Interviewer: What surface does the binder cover, and what sequences do we start from?

The target, a bacterial type I restriction enzyme R protein N-terminal domain-containing protein: MNLPEIDCNIRKKEGKIEIFDVIRKKFVALTPEEWVRQHIVHFLIFQRDYPRSLIRVESGLKYNQLKKRSDILVYNRMARPFLVVECKSYDVSISQATLNQVSIYNKQLGAQFAMVSNGLIHYCCEFDHGAGKMKFIDSFPAFK

The starting minibinder: MKLSPEAIKLLEFFRAFARKAEEEGRPDPFPVSDRTHVALARLLGLDEFEEAYRAGKVSSKLEFFNKIEEEIRKKQ

In silico complex, binder last:
């Protein structure tokens, strides 16, 4: 994984291995996707100074009555969507088509940035919703 | 030592991930703190191997997971 190393809490409970989710403040099942999600969340908080209180981590996240499977949603300081991230397991191939699917959800969500990652490869794009345009960018967006 | 089916699946995931990361020439295929790596090894009953790896400060996580896979096969 090309993300910085993290210090995370892992436990075994009833034969299951769990990882602490620093956003939801609870232990969840440790899966390949959750491993990627926690690395990205830690990166945003500790390497890019994203405010933790503006980050949401949900399966089946709802926004404006949409049922959405966003893994990570970040709001800006105006309480508007800023970044949406879709996390995949390391063994899932991702491509521009994968990011296009997130782009479809983002037309109603309205986040300024969208990202898809499997922990090894990251695609990110910036949206101009007024012009109906998007462009790929080479890095994680700075929080502003 | 008996590993749960869930622990075996998780070990197979870590091994596959570490192998792919090393094939890409990464110096640390598992970017977690030493504390986290030790905790994971202890949960899997492999703490003596992890301690030897950590003391050496050498990227041997693939070898670590190869040894885990070998141990699983011995018990099948």
């Amino acid at each position: 994984m090309n993300l910085p190393e993290i210090d995370c809490n892992i436990r075994k409970k009833e034969g299951k291995i769990e990882i602490f989710d620093v956003i939801r403040k609870k232990f969840v099942a440790l899966t390949p996707e959750e491993w990627v999600r926690q690395h990205i969340v830690h990166f945003l908080i500790f390497q890019r100074d994203y405010p933790r209180s503006l980050i949401r981590v949900e399966s089946g996240l709802k926004y404006n009555q949409l049922k959405k499977r966003s893994d990570i949603l970040v709001y800006n300081r105006m309480a508007r969507p800023f970044l949406v991230v879709e996390c995949k397991s390391y063994d899932v191939s991702i491509s521009q088509a994968t990011l296009n699917q997130v782009s479809i959800y983002n037309k109603q969500l309205g986040a300024q940035f969208a990202m898809v990652s499997n922990g090894l490869i990251h695609y990110c794009c910036e949206f101009d919703h007024g012009a109906g345009k998007m462009k790929f960018i080479d890095s994680f967006p700075a929080f502003k | 030592m008996k590993l749960s089916p869930e622990a075996i699946k998780l070990l197979e995931f870590f091994r596959a991930f570490a192998r792919k990361a090393e094939e890409e020439g990464r110096p640390d295929p598992f970017p977690v703190s030493d504390r986290t790596h030790v905790a994971l090894a202890r949960l899997l009953g492999l703490d003596e191997f992890e301690e030897a790896y950590r003391a050496g400060k050498v990227s041997s996580k693939l070898e670590f997971f190869n040894k885990i896979e070998e141990e699983i096969r011995k018990k099948q």

Designer: It covers the target's N-terminal loop and strands, an adjoining helix bearing Trp35, and loops around Tyr90 and Leu120. Every structure and binding change here is a computer prediction, not a measurement.

Interviewer: What does R35L, in the binder's second helix, do?

Designer: The starting design has no reliable pose, so Arg35 has no known partner. The swap is predicted to diminish binding. The mutant cannot be placed either, leaving the cause unclear.

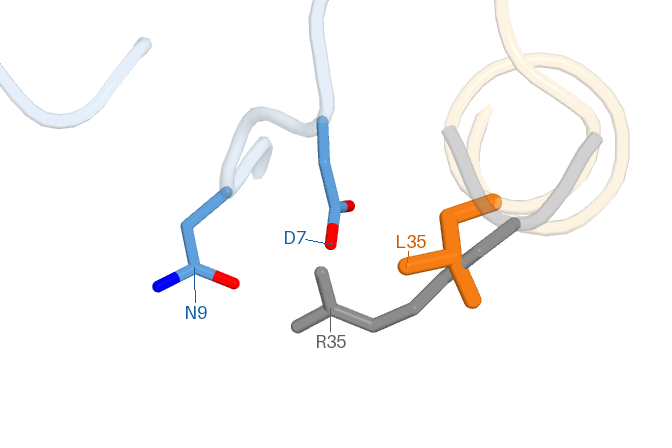
R35L near target Asp7 and Asn9, with the old side chain gray, the new one orange and target residues blue. Throughout, dashed lines are the polar contacts of just the one model drawn; some don't hold up in repeat predictions, and the text doesn't count them.

Interviewer: And F17W/V32E/T36E?

Designer: These sit in the first helix, the connecting loop and the second helix, with no dependable contacts to consult. Together they are predicted to diminish binding. The pose stays uncertain, and no single swap can be blamed.

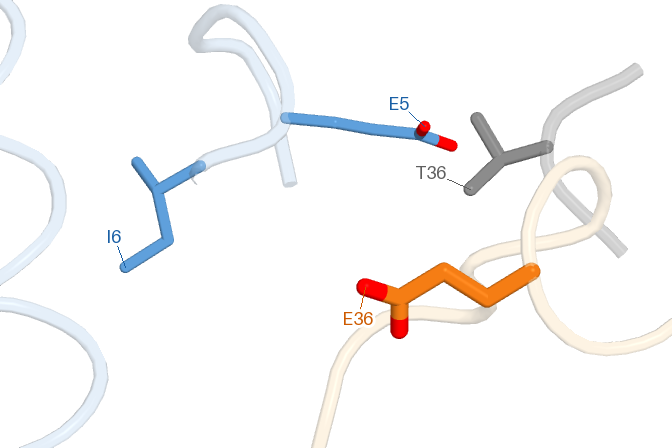
T36E near target Glu5 and Ile6, with the old binder laid onto the new pose.

Interviewer: What about F14M?

Designer: Phe14, in the first helix, likewise has no established partner. This swap is predicted to boost binding, and the mutant becomes the working design. A credible pose emerges, with Met14 against target Trp35. Perhaps the flexible chain settles more easily beside that large ring.

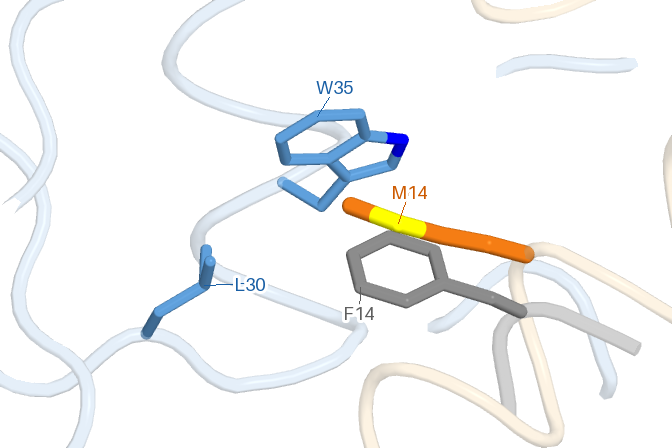
F14M with target Leu30 and Trp35.

Interviewer: How does E6L/L10W/R35H fare?

Designer: In the first helix, Glu6 has no lasting contact, while Leu10 rests on target Ile17 and Leu30. Binder Arg35 forms a salt bridge with target Asp7. The mutant is predicted to diminish binding sharply, and its pose becomes uncertain. Tryptophan may crowd leucine's space, and mostly neutral histidine would replace arginine's charge poorly.

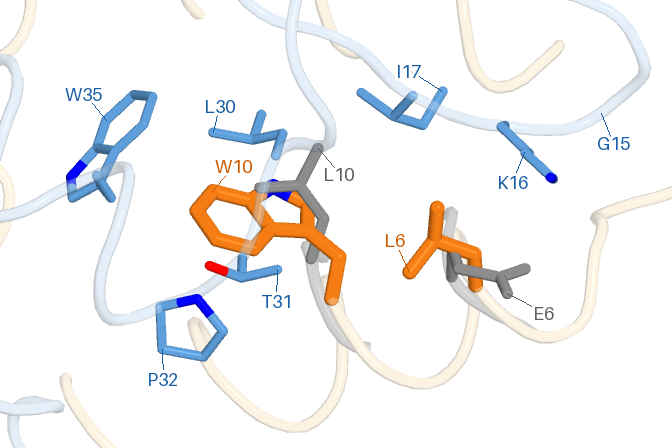
L10W and E6L with target Gly15 to Ile17, Leu30 to Pro32, and Trp35.

Interviewer: What happens with P29L/V32G in the connecting loop?

Designer: Pro29 touches target Leu120, and Val32 touches target Trp35. Changing both is predicted to diminish binding, and no trustworthy pose remains. Losing a rigid proline and adding glycine could leave the loop too floppy.

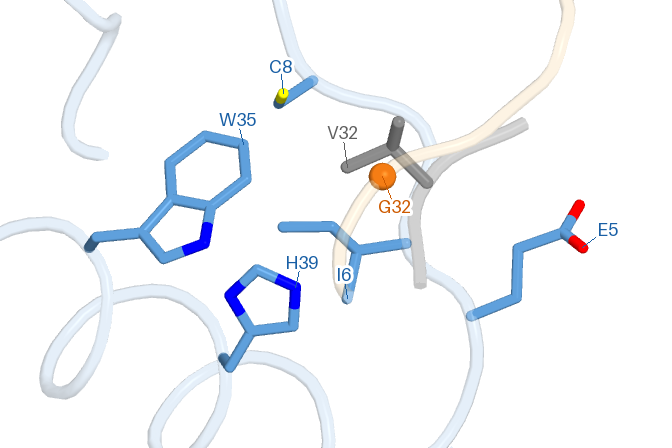
V32G near target Ile6, Trp35 and His39, with the mutant laid onto the earlier design's pose.

Interviewer: And F17L/F30W?

Designer: Phe17 lies against target Tyr90 and Leu120. Phe30, in the loop, nestles among target Leu3, Trp35, Val36, His39, Tyr90, Gly119 and Leu120. The pair is predicted to diminish binding greatly. The model cannot place it with confidence. That largely hydrophobic pocket may be too tight for tryptophan, though F17L could contribute.

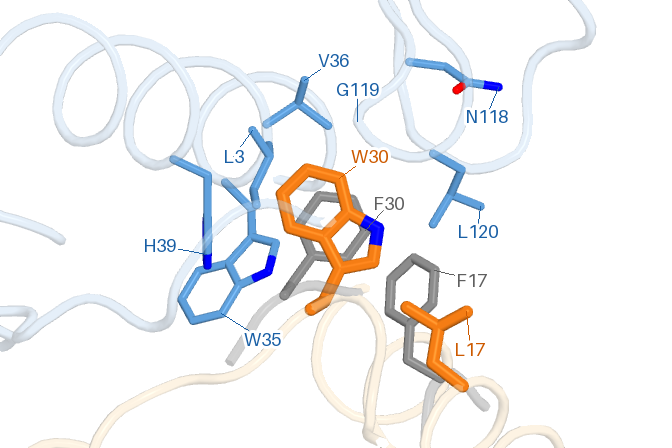
F30W and F17L with target residues including Trp35, Val36, His39 and Leu120.

Interviewer: What about S4M/F30W/L43V?

Designer: Ser4, near the binder's N-terminus, hydrogen-bonds to the backbone of target Gly15. Phe30 fills its pocket, and Leu43, in the second helix, covers target Ile10, Arg11 and Lys12. These swaps are predicted to diminish binding, again without a dependable pose. Crowding at position 30 is plausible, but so is harm from losing serine's hydroxyl or shortening leucine.

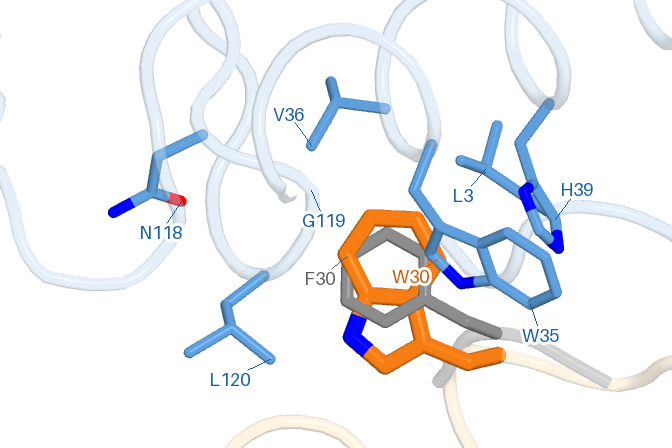
F30W with target residues including Trp35, Val36, His39 and Leu120.

Interviewer: What does A7P/R35Y do?

Designer: Ala7, in the first helix, touches target Ile17, and Arg35 pairs with target Asp7. The combination is predicted to diminish binding severely. Its pose is unresolved. Proline may distort the helix, and tyrosine cannot keep the salt bridge.

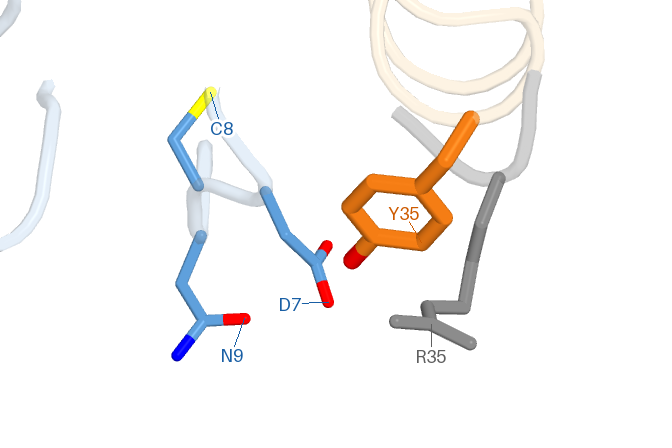
R35Y with target Asp7, Cys8 and Asn9.

Interviewer: And A7S/F17M?

Designer: These replace the alanine on target Ile17 and the ring on target Tyr90 and Leu120. The mutant is predicted to boost binding and becomes the working design. Ser7 still touches Ile17 and now hydrogen-bonds to its backbone, Met17 has no persistent partner, and binder Leu3 reaches target Lys12. A small hydroxyl probably suits that exposed strand edge, although neither swap appears alone.

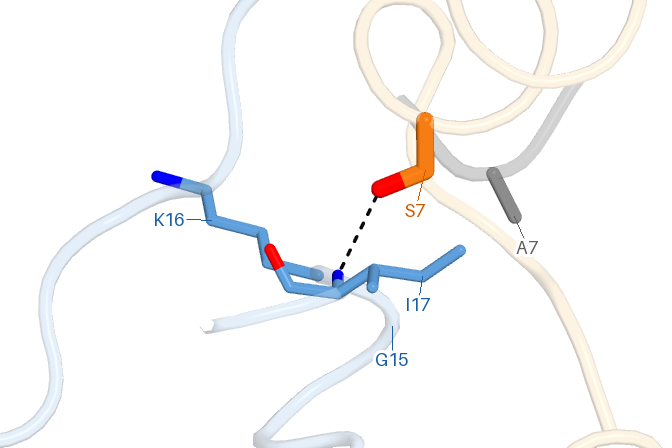
A7S with target Gly15, Lys16 and Ile17.

Interviewer: How about S4T/M14F/L43I?

Designer: Ser4 hydrogen-bonds to target Gly15, and Met14 leans on target Trp35. Leu43 covers target Ile10, Arg11 and Lys12, with its backbone bonded to Lys12. Together the swaps are predicted to boost binding substantially, so all three enter the working design.

Thr4 keeps the backbone bond to Gly15, drops the side-chain one, and packs against Gly15 and target Lys16. Phe14 stays on Trp35. Ile43 keeps Arg11 and Lys12 but leaves Ile10, as do binder Ala39 and Leu40, while binder Ser33 leaves target Glu5. These contacts don't explain so large a gain. Phenylalanine's return also suggests that methionine's earlier advantage may depend on its surroundings.

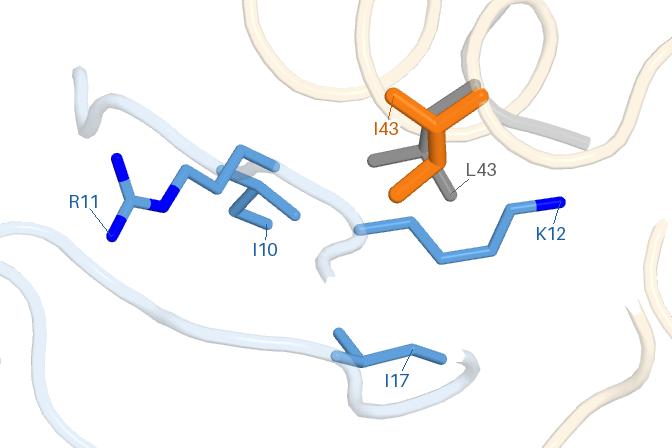
L43I with target Ile10, Arg11, Lys12 and Ile17.

Interviewer: What comes of K9R/T36M?

Designer: Lys9, in the first helix, has no regular partner. Thr36 hydrogen-bonds to target Asp7 and the backbone of Cys8, which it also packs against. The pair is predicted to diminish binding. Arg9 finds no partner, while Met36 touches target Cys8, Ile10 and Trp35 but loses both hydrogen bonds, a likely cost.

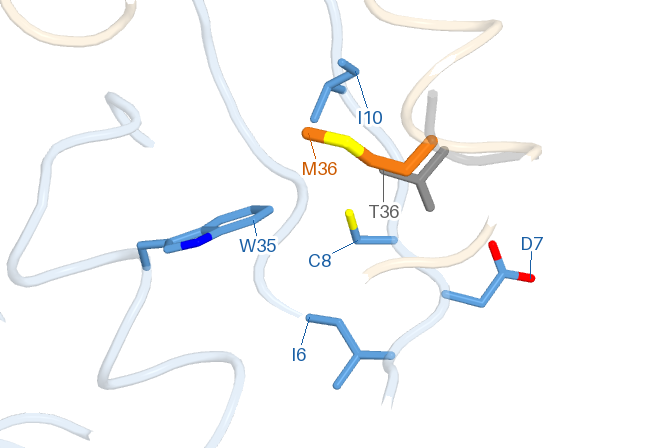
T36M with target Ile6, Asp7, Cys8, Ile10 and Trp35.

Interviewer: And K9R/K20Q/T36M?

Designer: This also changes Lys20, another first-helix residue without a steady contact. Against the working design, it too is predicted to diminish binding. Neither Arg9 nor Gln20 engages the target, and Met36 makes the same trade, so nothing appears to replace threonine's bonds.

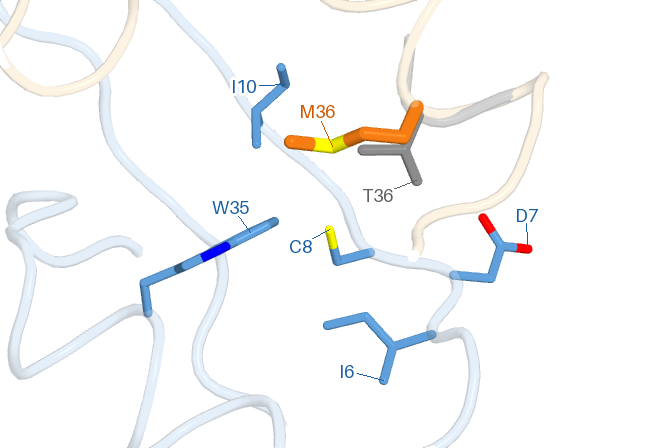
T36M in the K9R/K20Q/T36M mutant, with target Asp7, Cys8, Ile10 and Trp35.

Interviewer: What does T36M do alone?

Designer: It removes the hydroxyl serving target Asp7 and Cys8, and that alone is predicted to diminish binding. Met36 packs against target Asp7, Cys8 and Ile10. Binder Ala39 and Leu40 regain Ile10, while binder Leu3 loses target Ile17. The extra nonpolar contact apparently cannot repay the lost hydrogen bonds.

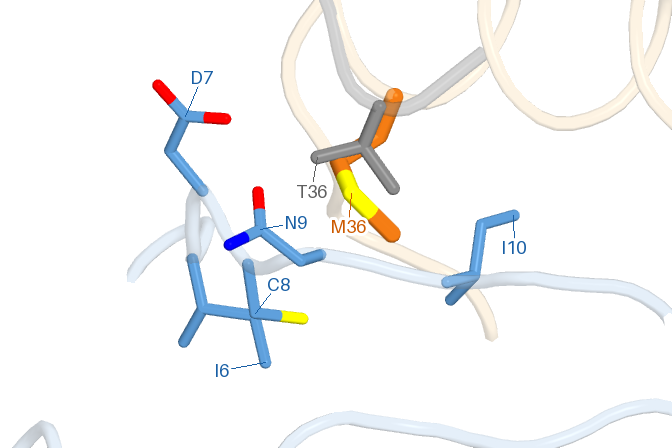
T36M with target Ile6 through Ile10.

Interviewer: What about L10A/T36M?

Designer: Besides Thr36, this replaces Leu10, which now spans target Ile17, Leu30, Thr31 and Pro32. The mutant is predicted to diminish binding. Ala10 only grazes Leu30 and Thr31, Met36 again lacks the hydrogen bonds, and binder Ser7 loses a bond to target Gly15. Alanine probably underfills the patch, but T36M obscures its effect.

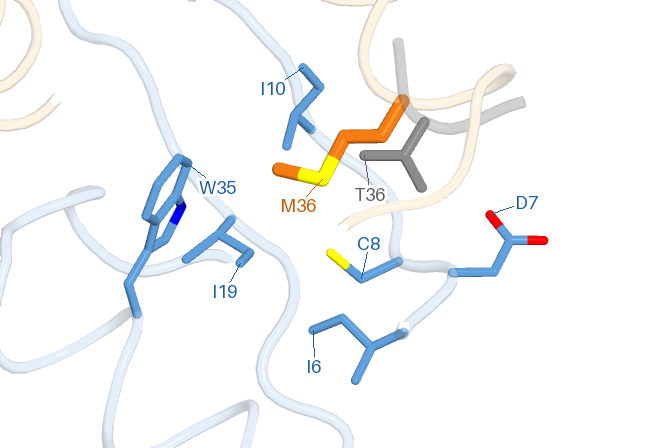
T36M in the L10A/T36M mutant, with target Asp7, Cys8, Ile10, Ile19 and Trp35.

Interviewer: And K20Q/D34S/T36M?

Designer: Lys20 and the second helix's Asp34 have no stable contacts, whereas Thr36 holds target Asp7 and Cys8. These swaps are predicted to diminish binding. Ser34 gains a backbone hydrogen bond to target Glu5, but Met36 forfeits threonine's bonds and binder Pro31 loses its backbone pairing with target Ile6. The loop seems to shift, with no net benefit.

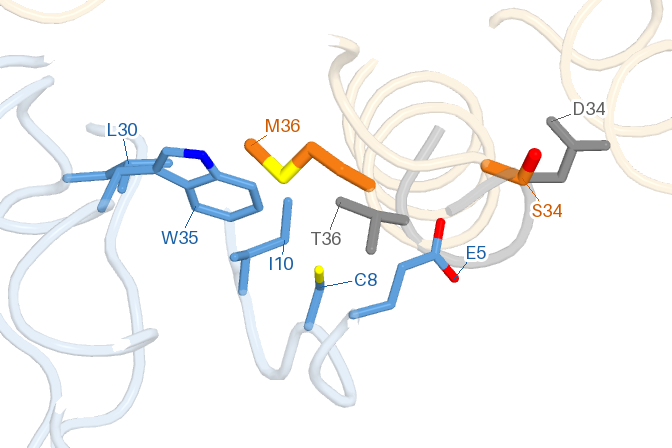
T36M and D34S near target Glu5, Cys8, Ile10 and Trp35, with the old binder laid onto the new pose.

Interviewer: What does L3I/F30M/S33G do?

Designer: Binder Leu3 rests on target Lys12 and Ile17, and Phe30 occupies its pocket. Ser33, in the loop, pairs with the backbone of target Ile6 and hydrogen-bonds to Asp7. This mutant is predicted to diminish binding markedly. Ile3 and Gly33 only brush the target, and Met30 loses target Tyr90 and Leu120. Loosening three anchors at once probably accounts for the drop.

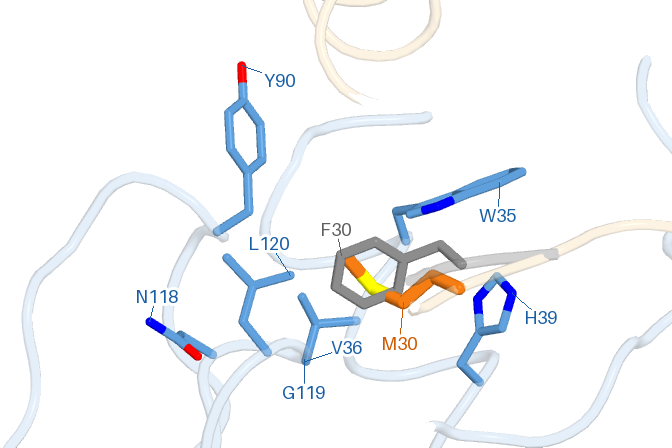
F30M with target residues including Trp35, His39, Tyr90 and Leu120.

Interviewer: Which design comes out best?

Designer: The working design carrying S4T/A7S/F17M/L43I, with Phe14 restored. It has a confidently modelled interface and is predicted to bind far better than the start.

Its sequence: MKLTPESIKLLEFFRAMARKAEEEGRPDPFPVSDRTHVALARILGLDEFEEAYRAGKVSSKLEFFNKIEEEIRKKQ

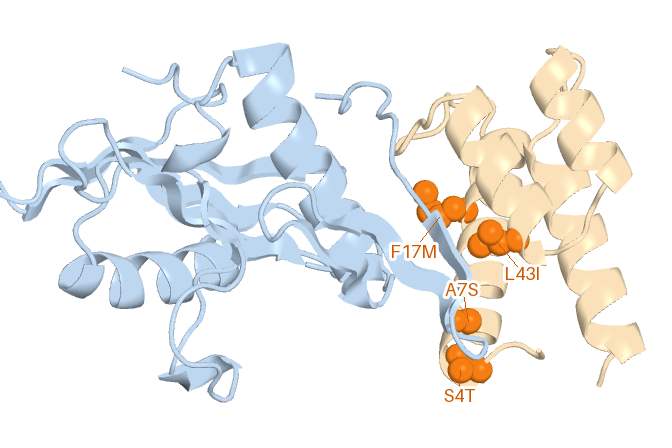
The final complex, with the target pale blue, the binder pale orange and side chains that differ from the start as orange spheres.

Interviewer: So what does this target want from a binder?

Designer: The predictions favor hydrophobic side chains of fitting size. Binder Phe30 fills the pocket between target Trp35, His39, Tyr90 and Leu120. Binder Leu10 covers target Ile17 and Leu30, Phe14 and Val32 meet Trp35, and Phe13 and Met17 meet Tyr90.

Along the target's N-terminal stretch, they favor small hydroxyl-bearing residues: binder Thr4 and Ser7 beside Gly15 to Ile17, and Ser33 and Thr36 beside Ile6 to Cys8. Binder Arg35 supplies a positive charge for target Asp7, while Leu3 and Ile43 lie against target Lys12.

The clearest swaps to avoid are T36M and, on the starting design, R35L. Evidence from combined swaps also argues against resizing positions 10 and 30, putting glycine in the connecting loop, or placing proline in the first helix at position 7.